How do you grip a protein surface where greasy patches are interleaved with charges? The site on this methyl-accepting chemotaxis protein from Methanocella mixes tryptophans, leucines and valines with arginines, lysines and glutamates, spread over helices and loops. A binder has to cover the hydrophobic parts without stranding the polar ones.

Target sequence: MKDEYRSCNPGISLEGPLSEEERKTLERKLVKTLNWIGVKIPQEVELKGKKVPLKEVMWDLMSKKECFTEEEKKILYDLEYALERKLKEDIKDVGTDEDKAEVLGHYCEAMGLMRAIVSLKAMVETDRCHDDRQKLSRRITDRRKVEAENWLGFLKRIDIY

The starting design is a 77-residue minibinder that meets the site with two helices: MSKKEKIKEKIKELEKLLENIKEDMKLMKKEYEATANSTDDPHIKLFAAAEYEILVEMSEGRQDAIERALKELEEEL

In silico complex, binder last:
């Protein structure tokens, strides 16, 4: 078993076939905002067929001491978008894959991606070049509505609403 | 189960989730404060505040979505 995925604390047995009760448990844990707290950012993630060393990339970005250039901000936004798409795919696969090991992998990756996405958003927010913060506030507000609508759609798919 | 009973059950589920989100926001605030108070580094303090603000915005958006859904369900009763 991949030890990295144990840090996500899935709350179900790691052995045997996946029951539908167990799948529901994972789906309900994905609903709660704080279940990803303490989960490690994944070492790697596959984006558009390429393995990205996500943890290294995030560390490099967090360690930058200078203002992000406009080119670098574009890279941050593009990465955030790619991770959000991967997160959506992982959440869908939790609901549809039949193999327990694969479902657990998607669940734990989803939790780590939520962590990474929040950190990316915070990096742009803490950029020391203040001229861009007003535009960022608008983008955060727009994405907040979209995120909430996607989340509500997930609740409907798992029959909470 | 009748249609009205199913709607009431969904209302209860959403109200429970709304309360859970509010409880989680209290824990997020405690975590932010612990991180910010554990250091004198102004960059780490600013980063922690930014992460907290993002989590609050996400939680408020989700609360707004739930409250709209509750209003729709109550109108079906």
């Amino acid at each position: 078993m991949k030890d990295e995925y144990r840090s996500c604390n899935p709350g179900i047995s790691l052995e045997g076939p996946l029951s539908e009760e167990e799948r529901k448990t994972l789906e309900r844990k994905l609903v709660k905002t704080l279940n990803w707290i303490g989960v490690k950012i994944p070492q790697e993630v596959e984006l558009k067929g390429k393995k990205v060393p996500l943890k290294e990339v995030m560390w490099d970005l967090m360690s930058k001491k200078e203002c992000f250039t406009e080119e670098e901000k574009k890279i941050l936004y593009d990465l955030e978008y790619a991770l959000e798409r991967k997160l959506k795919e992982d959440i869908k696969d939790v609901g549809t894959d039949e193999d327990k090991a694969e479902v657990l992998g998607h669940y734990c990756e989803a939790m780590g991606l939520m962590r990474a996405i929040v950190s990316l958003k915070a990096m742009v927010e803490t950029d020391r070049c203040h001229d861009d913060r007003q535009k960022l506030s608008r983008r955060i507000t727009d994405r907040r509505k979209v995120e909430a609508e996607n989340w509500l759609g997930f609740l409907k798919r798992i029959d909470i609403y | 189960m009748s249609k009205k009973e199913k709607i009431k059950e969904k209302i209860k589920e959403l109200e429970k989730l709304l309360e859970n989100i509010k409880e989680d926001m209290k824990l997020m605030k405690k975590e932010y404060e612990a991180t910010a108070n554990s250091t004198d580094d102004p960059h780490i303090k600013l980063f922690a505040a930014a992460e907290y603000e993002i989590l609050v915005e996400m939680s408020e958006g989700r609360q707004d979505a739930i409250e709209r859904a509750l209003k729709e369900l109550e109108e079906e009763l």

All structures here, and all verdicts on binding, are computed rather than measured. Each variant is built on the best design so far, the incumbent, and compared with it. Changes are always in the binder.

Does L17Q/L27F/I54L make this binder stickier? In helix 1, L17 rests against target V31, W151 and L155, and L27 against target L34. In helix 2, I54 contacts target K121 and A122.

Result: No, it is predicted to be far less sticky. No reliable pose emerges, so there are no new contacts to inspect. Putting a polar glutamine on a hydrophobic patch is a plausible cost, but any of the changes could contribute.

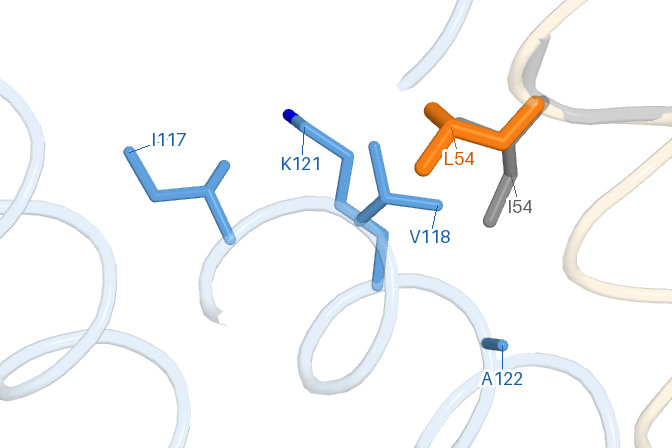
I54L, laid onto the earlier design's pose, with the old side chain gray, the new one orange, and target I117, V118, K121 and A122 blue. Only one of the repeated predictions is pictured each time, with dashes for its possible hydrogen bonds; the text follows the consensus of the predictions, so the two can differ.

What does I54V/E60L do to binding? I54 sits on target K121 and A122, while E60, also in helix 2, forms a salt bridge with target R144.

Result: Predicted binding is enhanced, and this variant becomes the incumbent. V54 settles against target V118 and K121, L60 lies along R144, and binder R62 gains a hydrogen bond to the backbone of target V31. Arginine has a hydrocarbon stem as well as a charge, which may explain why leucine can stand in for glutamate.

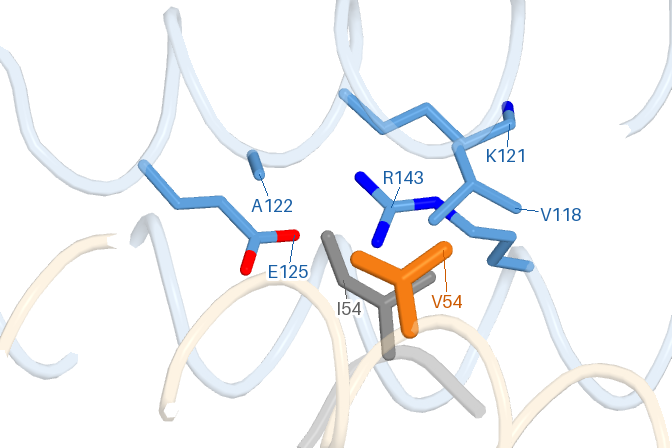
I54V beside target V118, K121, A122, E125 and R143.

Would L17I/A50G/R68K be a stronger or a weaker candidate? L17 now contacts target V31 and K32. In helix 2, A50 meets target A122, and R68 grazes target E149 and L152.

Result: Neither; it seems equivalent in the prediction, so the incumbent stays. I17 finds target W151 and I160, G50 makes only glancing contact, and K68 has no steady partner. Small gains and losses may cancel.

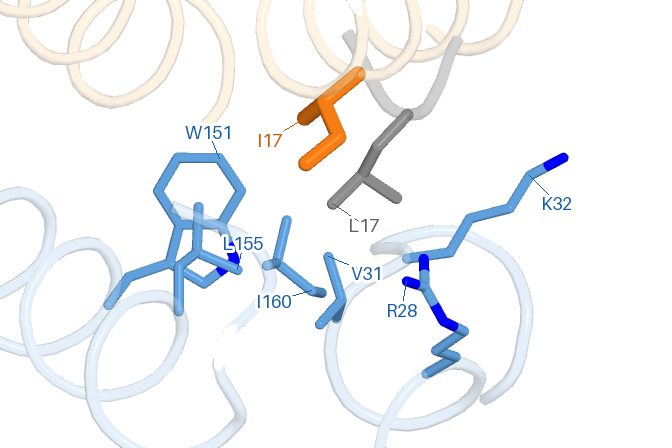
L17I among target V31, K32, W151, L155 and I160.

Keep, cut or indifferent on H43N/E57M/M58S? Along helix 2, H43 has no steady partner, E57 lies against target I140, R143 and R144 with a salt bridge to R143, and M58 covers target V118 and E147.

Result: Cut; predicted binding worsens. N43 stays unengaged, M57 retains only R144, and S58 hydrogen-bonds to E147. That bond may be poor compensation for methionine's lost hydrophobic coverage.

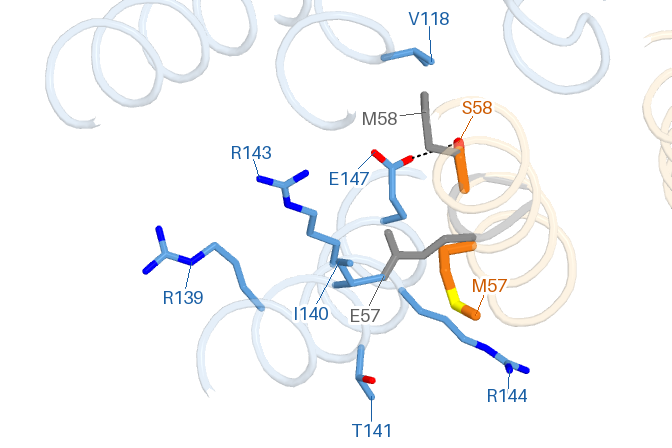
E57M and M58S near target V118, I140, R143, R144 and E147.

Is N20E a poorer binder than the incumbent? N20, in helix 1, only brushes target K32.

Result: No, it is predicted to be a better binder, and it takes over. E20 packs against K32, and binder M58 picks up target L34. This lone change earns the credit, probably because glutamate reaches farther and complements the lysine's charge.

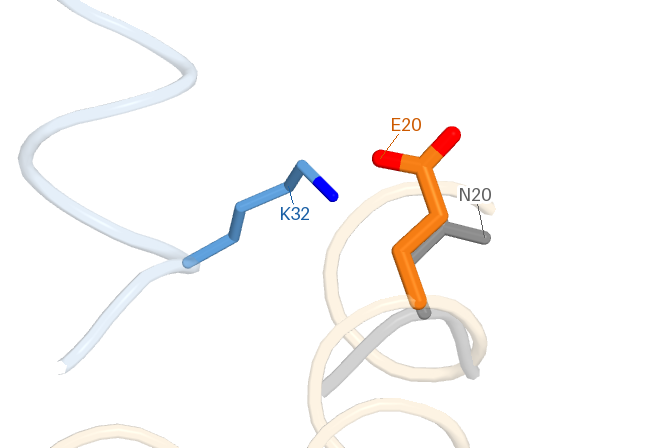
N20E next to target K32.

Does E31K/E51L/G61M make the binder stickier? Binder E31, in helix 1, touches target I37. In helix 2, E51 contacts target V118, S119 and A122, hydrogen-bonding to the serine, and G61 skims target R144, E147 and A148.

Result: No, predicted stickiness falls sharply, and no trustworthy pose is found. Leucine cannot make the hydrogen bond, and methionine may not fit where glycine sat, though neither explanation is tested alone.

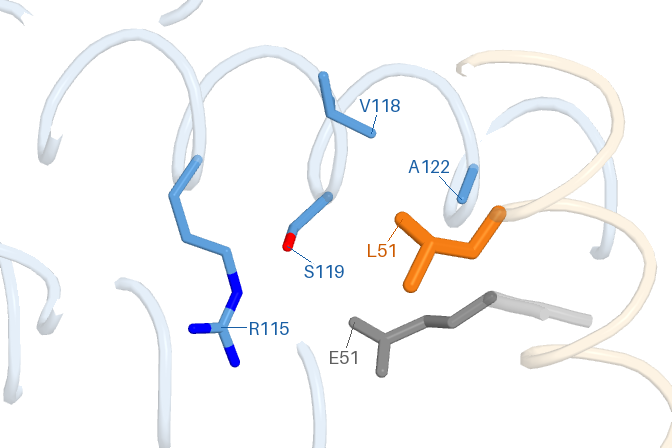
E51L with target R115, V118, S119 and A122.

What is the binding consequence of M58Q/R62N? M58 covers target L34, V118 and E147. R62, in helix 2, hydrogen-bonds to the backbone of target L30, V31 and T33, contacts L34 and W151, and forms a salt bridge with E147.

Result: Predicted binding is greatly reduced. The pose shifts, Q58 only grazes target T33 and W36, and N62 keeps just W151. Short, neutral asparagine cannot reproduce arginine's network, which probably adds to the cost of losing methionine.

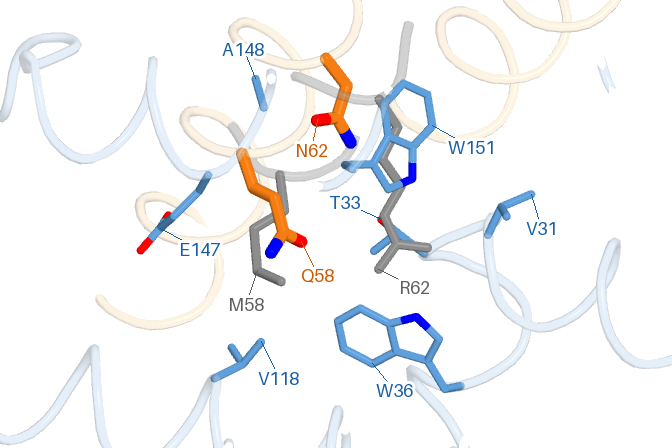
M58Q and R62N amid target V31, T33, W36, V118, E147 and W151.

Would V54N/E57S be a stronger or a weaker candidate? V54 nestles against target V118 and K121, and E57 now leans on target I140.

Result: Much weaker, the prediction suggests. N54 hydrogen-bonds to target E125 and R143 but leaves V118, while S57 bonds to the backbone of I140 and R144. Polar groups must shed water to make such bonds, so these may not repay the lost packing.

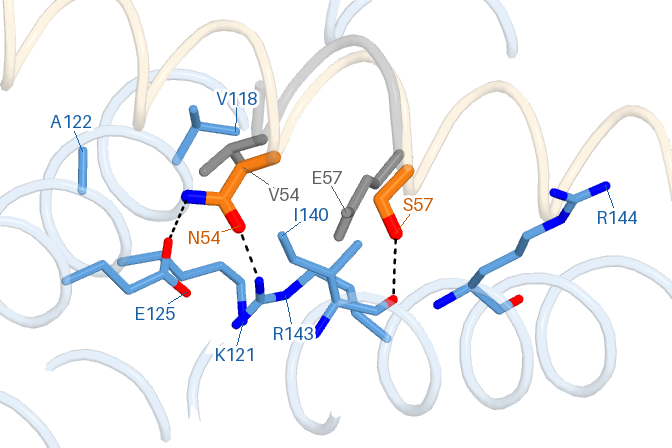
V54N and E57S facing target V118, K121, E125, I140, R143 and R144.

What is the call on E13D/E72R: keep, cut or indifferent? E13, in helix 1, contacts target I160 and forms a salt bridge with target R28. E72, late in helix 2, packs against and hydrogen-bonds to target Y161.

Result: Keep; predicted binding improves, giving a new incumbent. D13 scarcely reaches R28, R72 rests on Y161, and binder E57 gains contact with target R143 and a salt bridge to R144. Arginine can pair well with an aromatic ring, but the contacts do not clearly explain the gain.

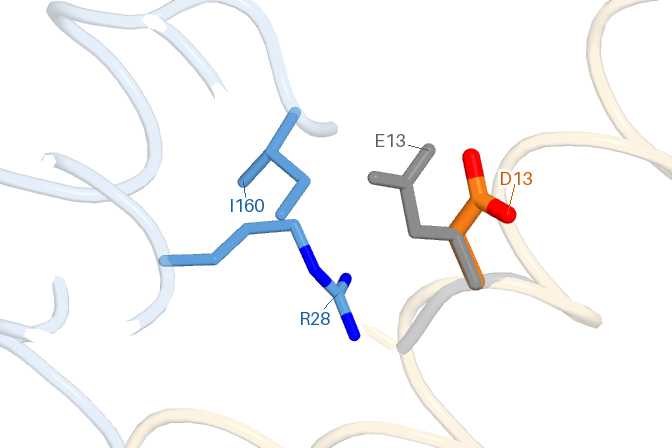
E13D near target R28 and I160.

Is R72D a poorer binder than the incumbent? The arginine being replaced lies against target Y161.

Result: Yes, a poorer binder by prediction, so R72 stays. D72 has no steady contact, and helix 1 loses packing on target N35. Since both glutamate and arginine reach the tyrosine, aspartate is probably too short.

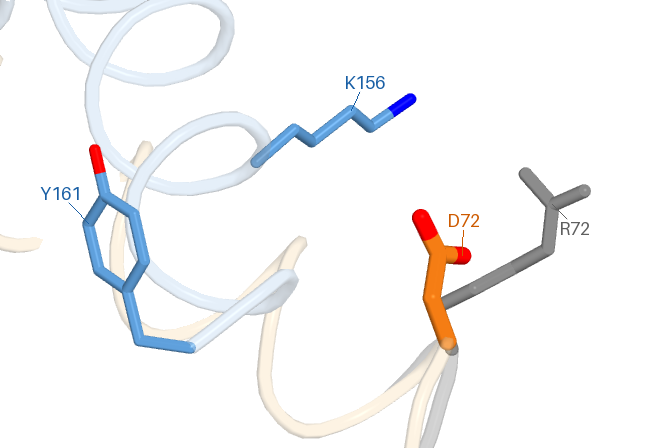
R72D with target K156 and Y161.

Does D13S/E57D/L73F make the binder stickier? D13 grazes target R28, E57 touches target R143 and pairs with R144, and L73, in helix 2, contacts target Y161.

Result: No, it is modelled as far less sticky. D57 preserves the salt bridge, but neither S13 nor F73 holds a steady contact. Loosening both the R28 and Y161 contacts may be what hurts.

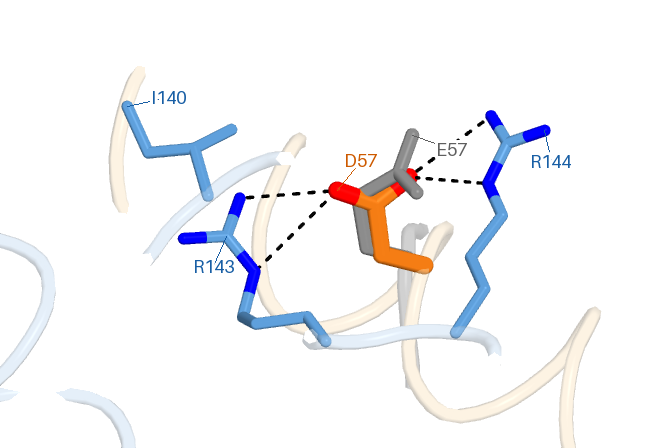
E57D beside target I140, R143 and R144.

What does D24E/V54I/L55M do to binding? D24, in helix 1, hydrogen-bonds to the backbone of target L34 and touches N35. V54 meets target V118, K121 and R143, and its neighbour L55 meets target W36 and V118.

Result: Predicted binding is essentially unaltered, and the incumbent stays. E24 loses the hydrogen bond, I54 spreads onto target A122 and E125, and M55 keeps leucine's partners. Extra packing may offset the missing bond.

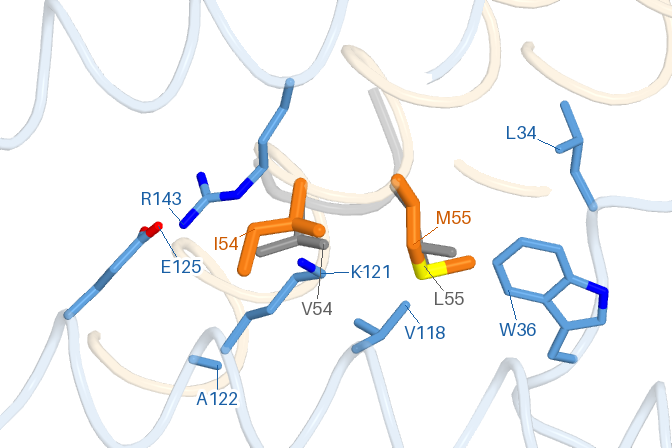
V54I and L55M against target W36, V118, K121, A122 and E125.

Would A48I/L55M be a stronger or a weaker candidate? A48, in helix 2, has no steady target contact, while L55 spans target W36 and V118.

Result: Weaker, it seems from the prediction. I48 finds no partner, M55 loses W36, and binder D24 releases target L34 and N35. The hold on that loop may have loosened, though methionine was tolerated in the previous combination.

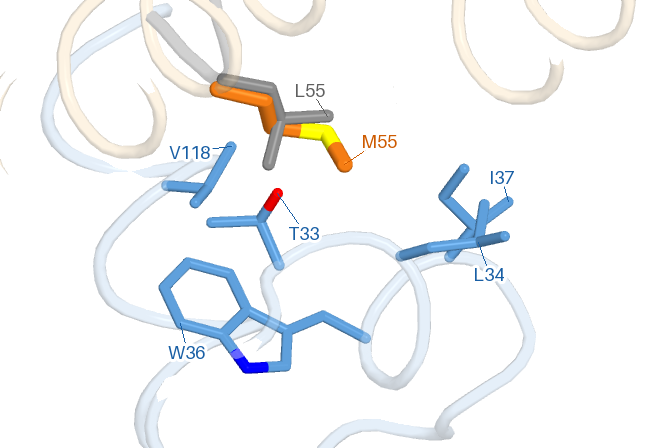
L55M near target L34, W36, I37 and V118.

Keep, cut or indifferent on H43K/L55M? H43 lacks a steady partner, and L55 again starts on target W36 and V118.

Result: Cut; predicted binding worsens. K43 hydrogen-bonds to the backbone of target K64 and M55 keeps both partners, but binder D24 and L27 lose their packing on target N35. The contacts at the changed positions do not explain the decline.

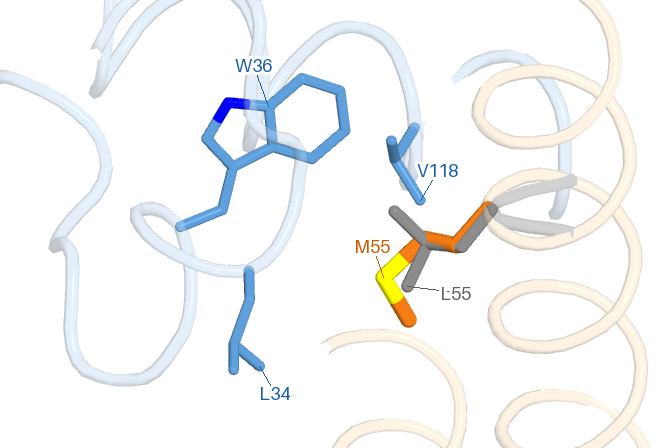
L55M with target L34, W36 and V118.

Is D13I/E57T/R68I a poorer binder than the incumbent? D13 hardly reaches target R28, E57 contacts target R143 and forms a salt bridge with R144, and R68 touches target L152.

Result: No, it is predicted to bind better and becomes the incumbent. I13 packs against target R28 and I160, T57 against both R143 and R144, and I68 against L152. Binder D64 takes up the salt bridge to R144, and binder E53 no longer crowds the like charge of target E125. Added hydrophobic contact and less repulsion may both help.

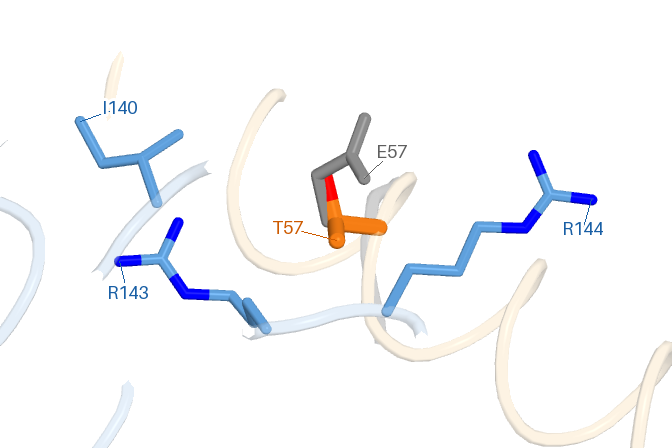
E57T alongside target I140, R143 and R144.

Does I13L/M28V make the binder stickier? I13 contacts target R28 and I160, and binder M28, in helix 1, contacts target L34 and N35.

Result: No, it is predicted to be about equally sticky, so neither change is adopted. L13 and V28 keep the same partners, suggesting that these positions accept more than one hydrophobic shape.

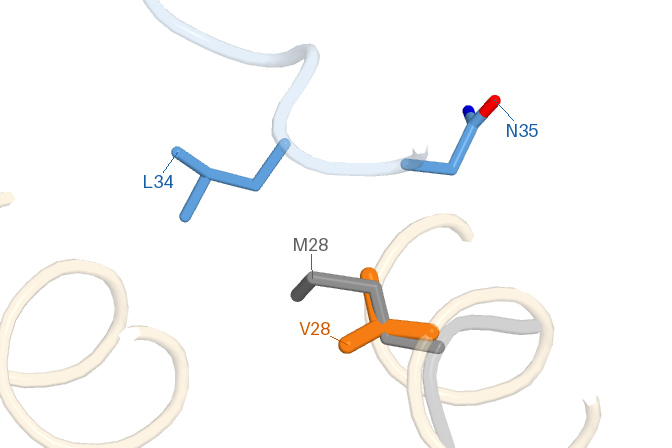
M28V beside target L34 and N35.

What is the binding consequence of L14V/D24Q/A69L? L14, in helix 1, rests on target L155 and I160. D24 hydrogen-bonds to the backbone of target L34 and N35, and A69, in helix 2, sits against target Y161.

Result: Predicted binding is greatly reduced. All three replacements make only glancing contacts, and binder R72 loses a hydrogen bond to Y161 and nears the positive charge of target K156. Shrinking one hydrophobic residue while enlarging another may spoil the fit, compounded by the lost backbone bonds.

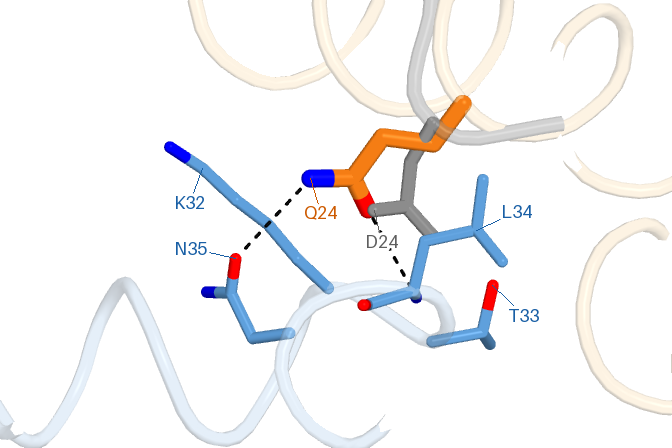
D24Q near target K32, T33, L34 and N35.

The best design overall is the D13I/E57T/R68I variant, which differs from the start by E13I/N20E/I54V/E57T/E60L/R68I/E72R. It is predicted to bind far better than the starting design, with a confidently modelled interface.

Final sequence: MSKKEKIKEKIKILEKLLEEIKEDMKLMKKEYEATANSTDDPHIKLFAAAEYEVLVTMSLGRQDAIEIALKRLEEEL

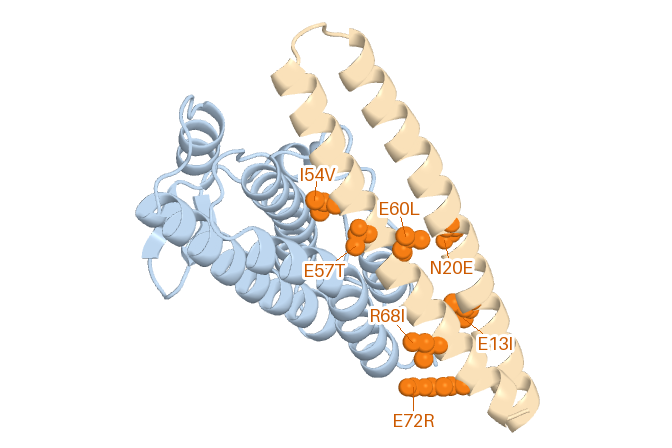
The final complex, with the target pale blue, the binder pale orange, and side chains that differ from the start as orange spheres.

So what does this target want? The predictions favor a hydrophobic stripe on helix 2, with valine or isoleucine at binder position 54, L55 and M58 covering target V118, and F47 beside target A122. Binder R62 anchors the centre, tying the target's backbone to E147, while E51 hydrogen-bonds to target S119. Target R143 and R144 accept packing from binder T57 and L60, with D64 supplying a countercharge.

On helix 1, they favor hydrophobic residues at 13, 14 and 17, glutamate at 20 facing target K32, and aspartate at 24 for the loop backbone. At target Y161, they favor a long side chain at binder position 72, flanked by A69 and L73. Positions 20 and 72 have the clearest evidence, since they were changed alone.

The predictions argue against aspartate at 72 and, less certainly because the changes came in groups, against polar residues at 17, 54 or 58, extra bulk at 61 or 69, and giving up E51 or R62. Above all, they discourage trading hydrophobic coverage for new hydrogen bonds.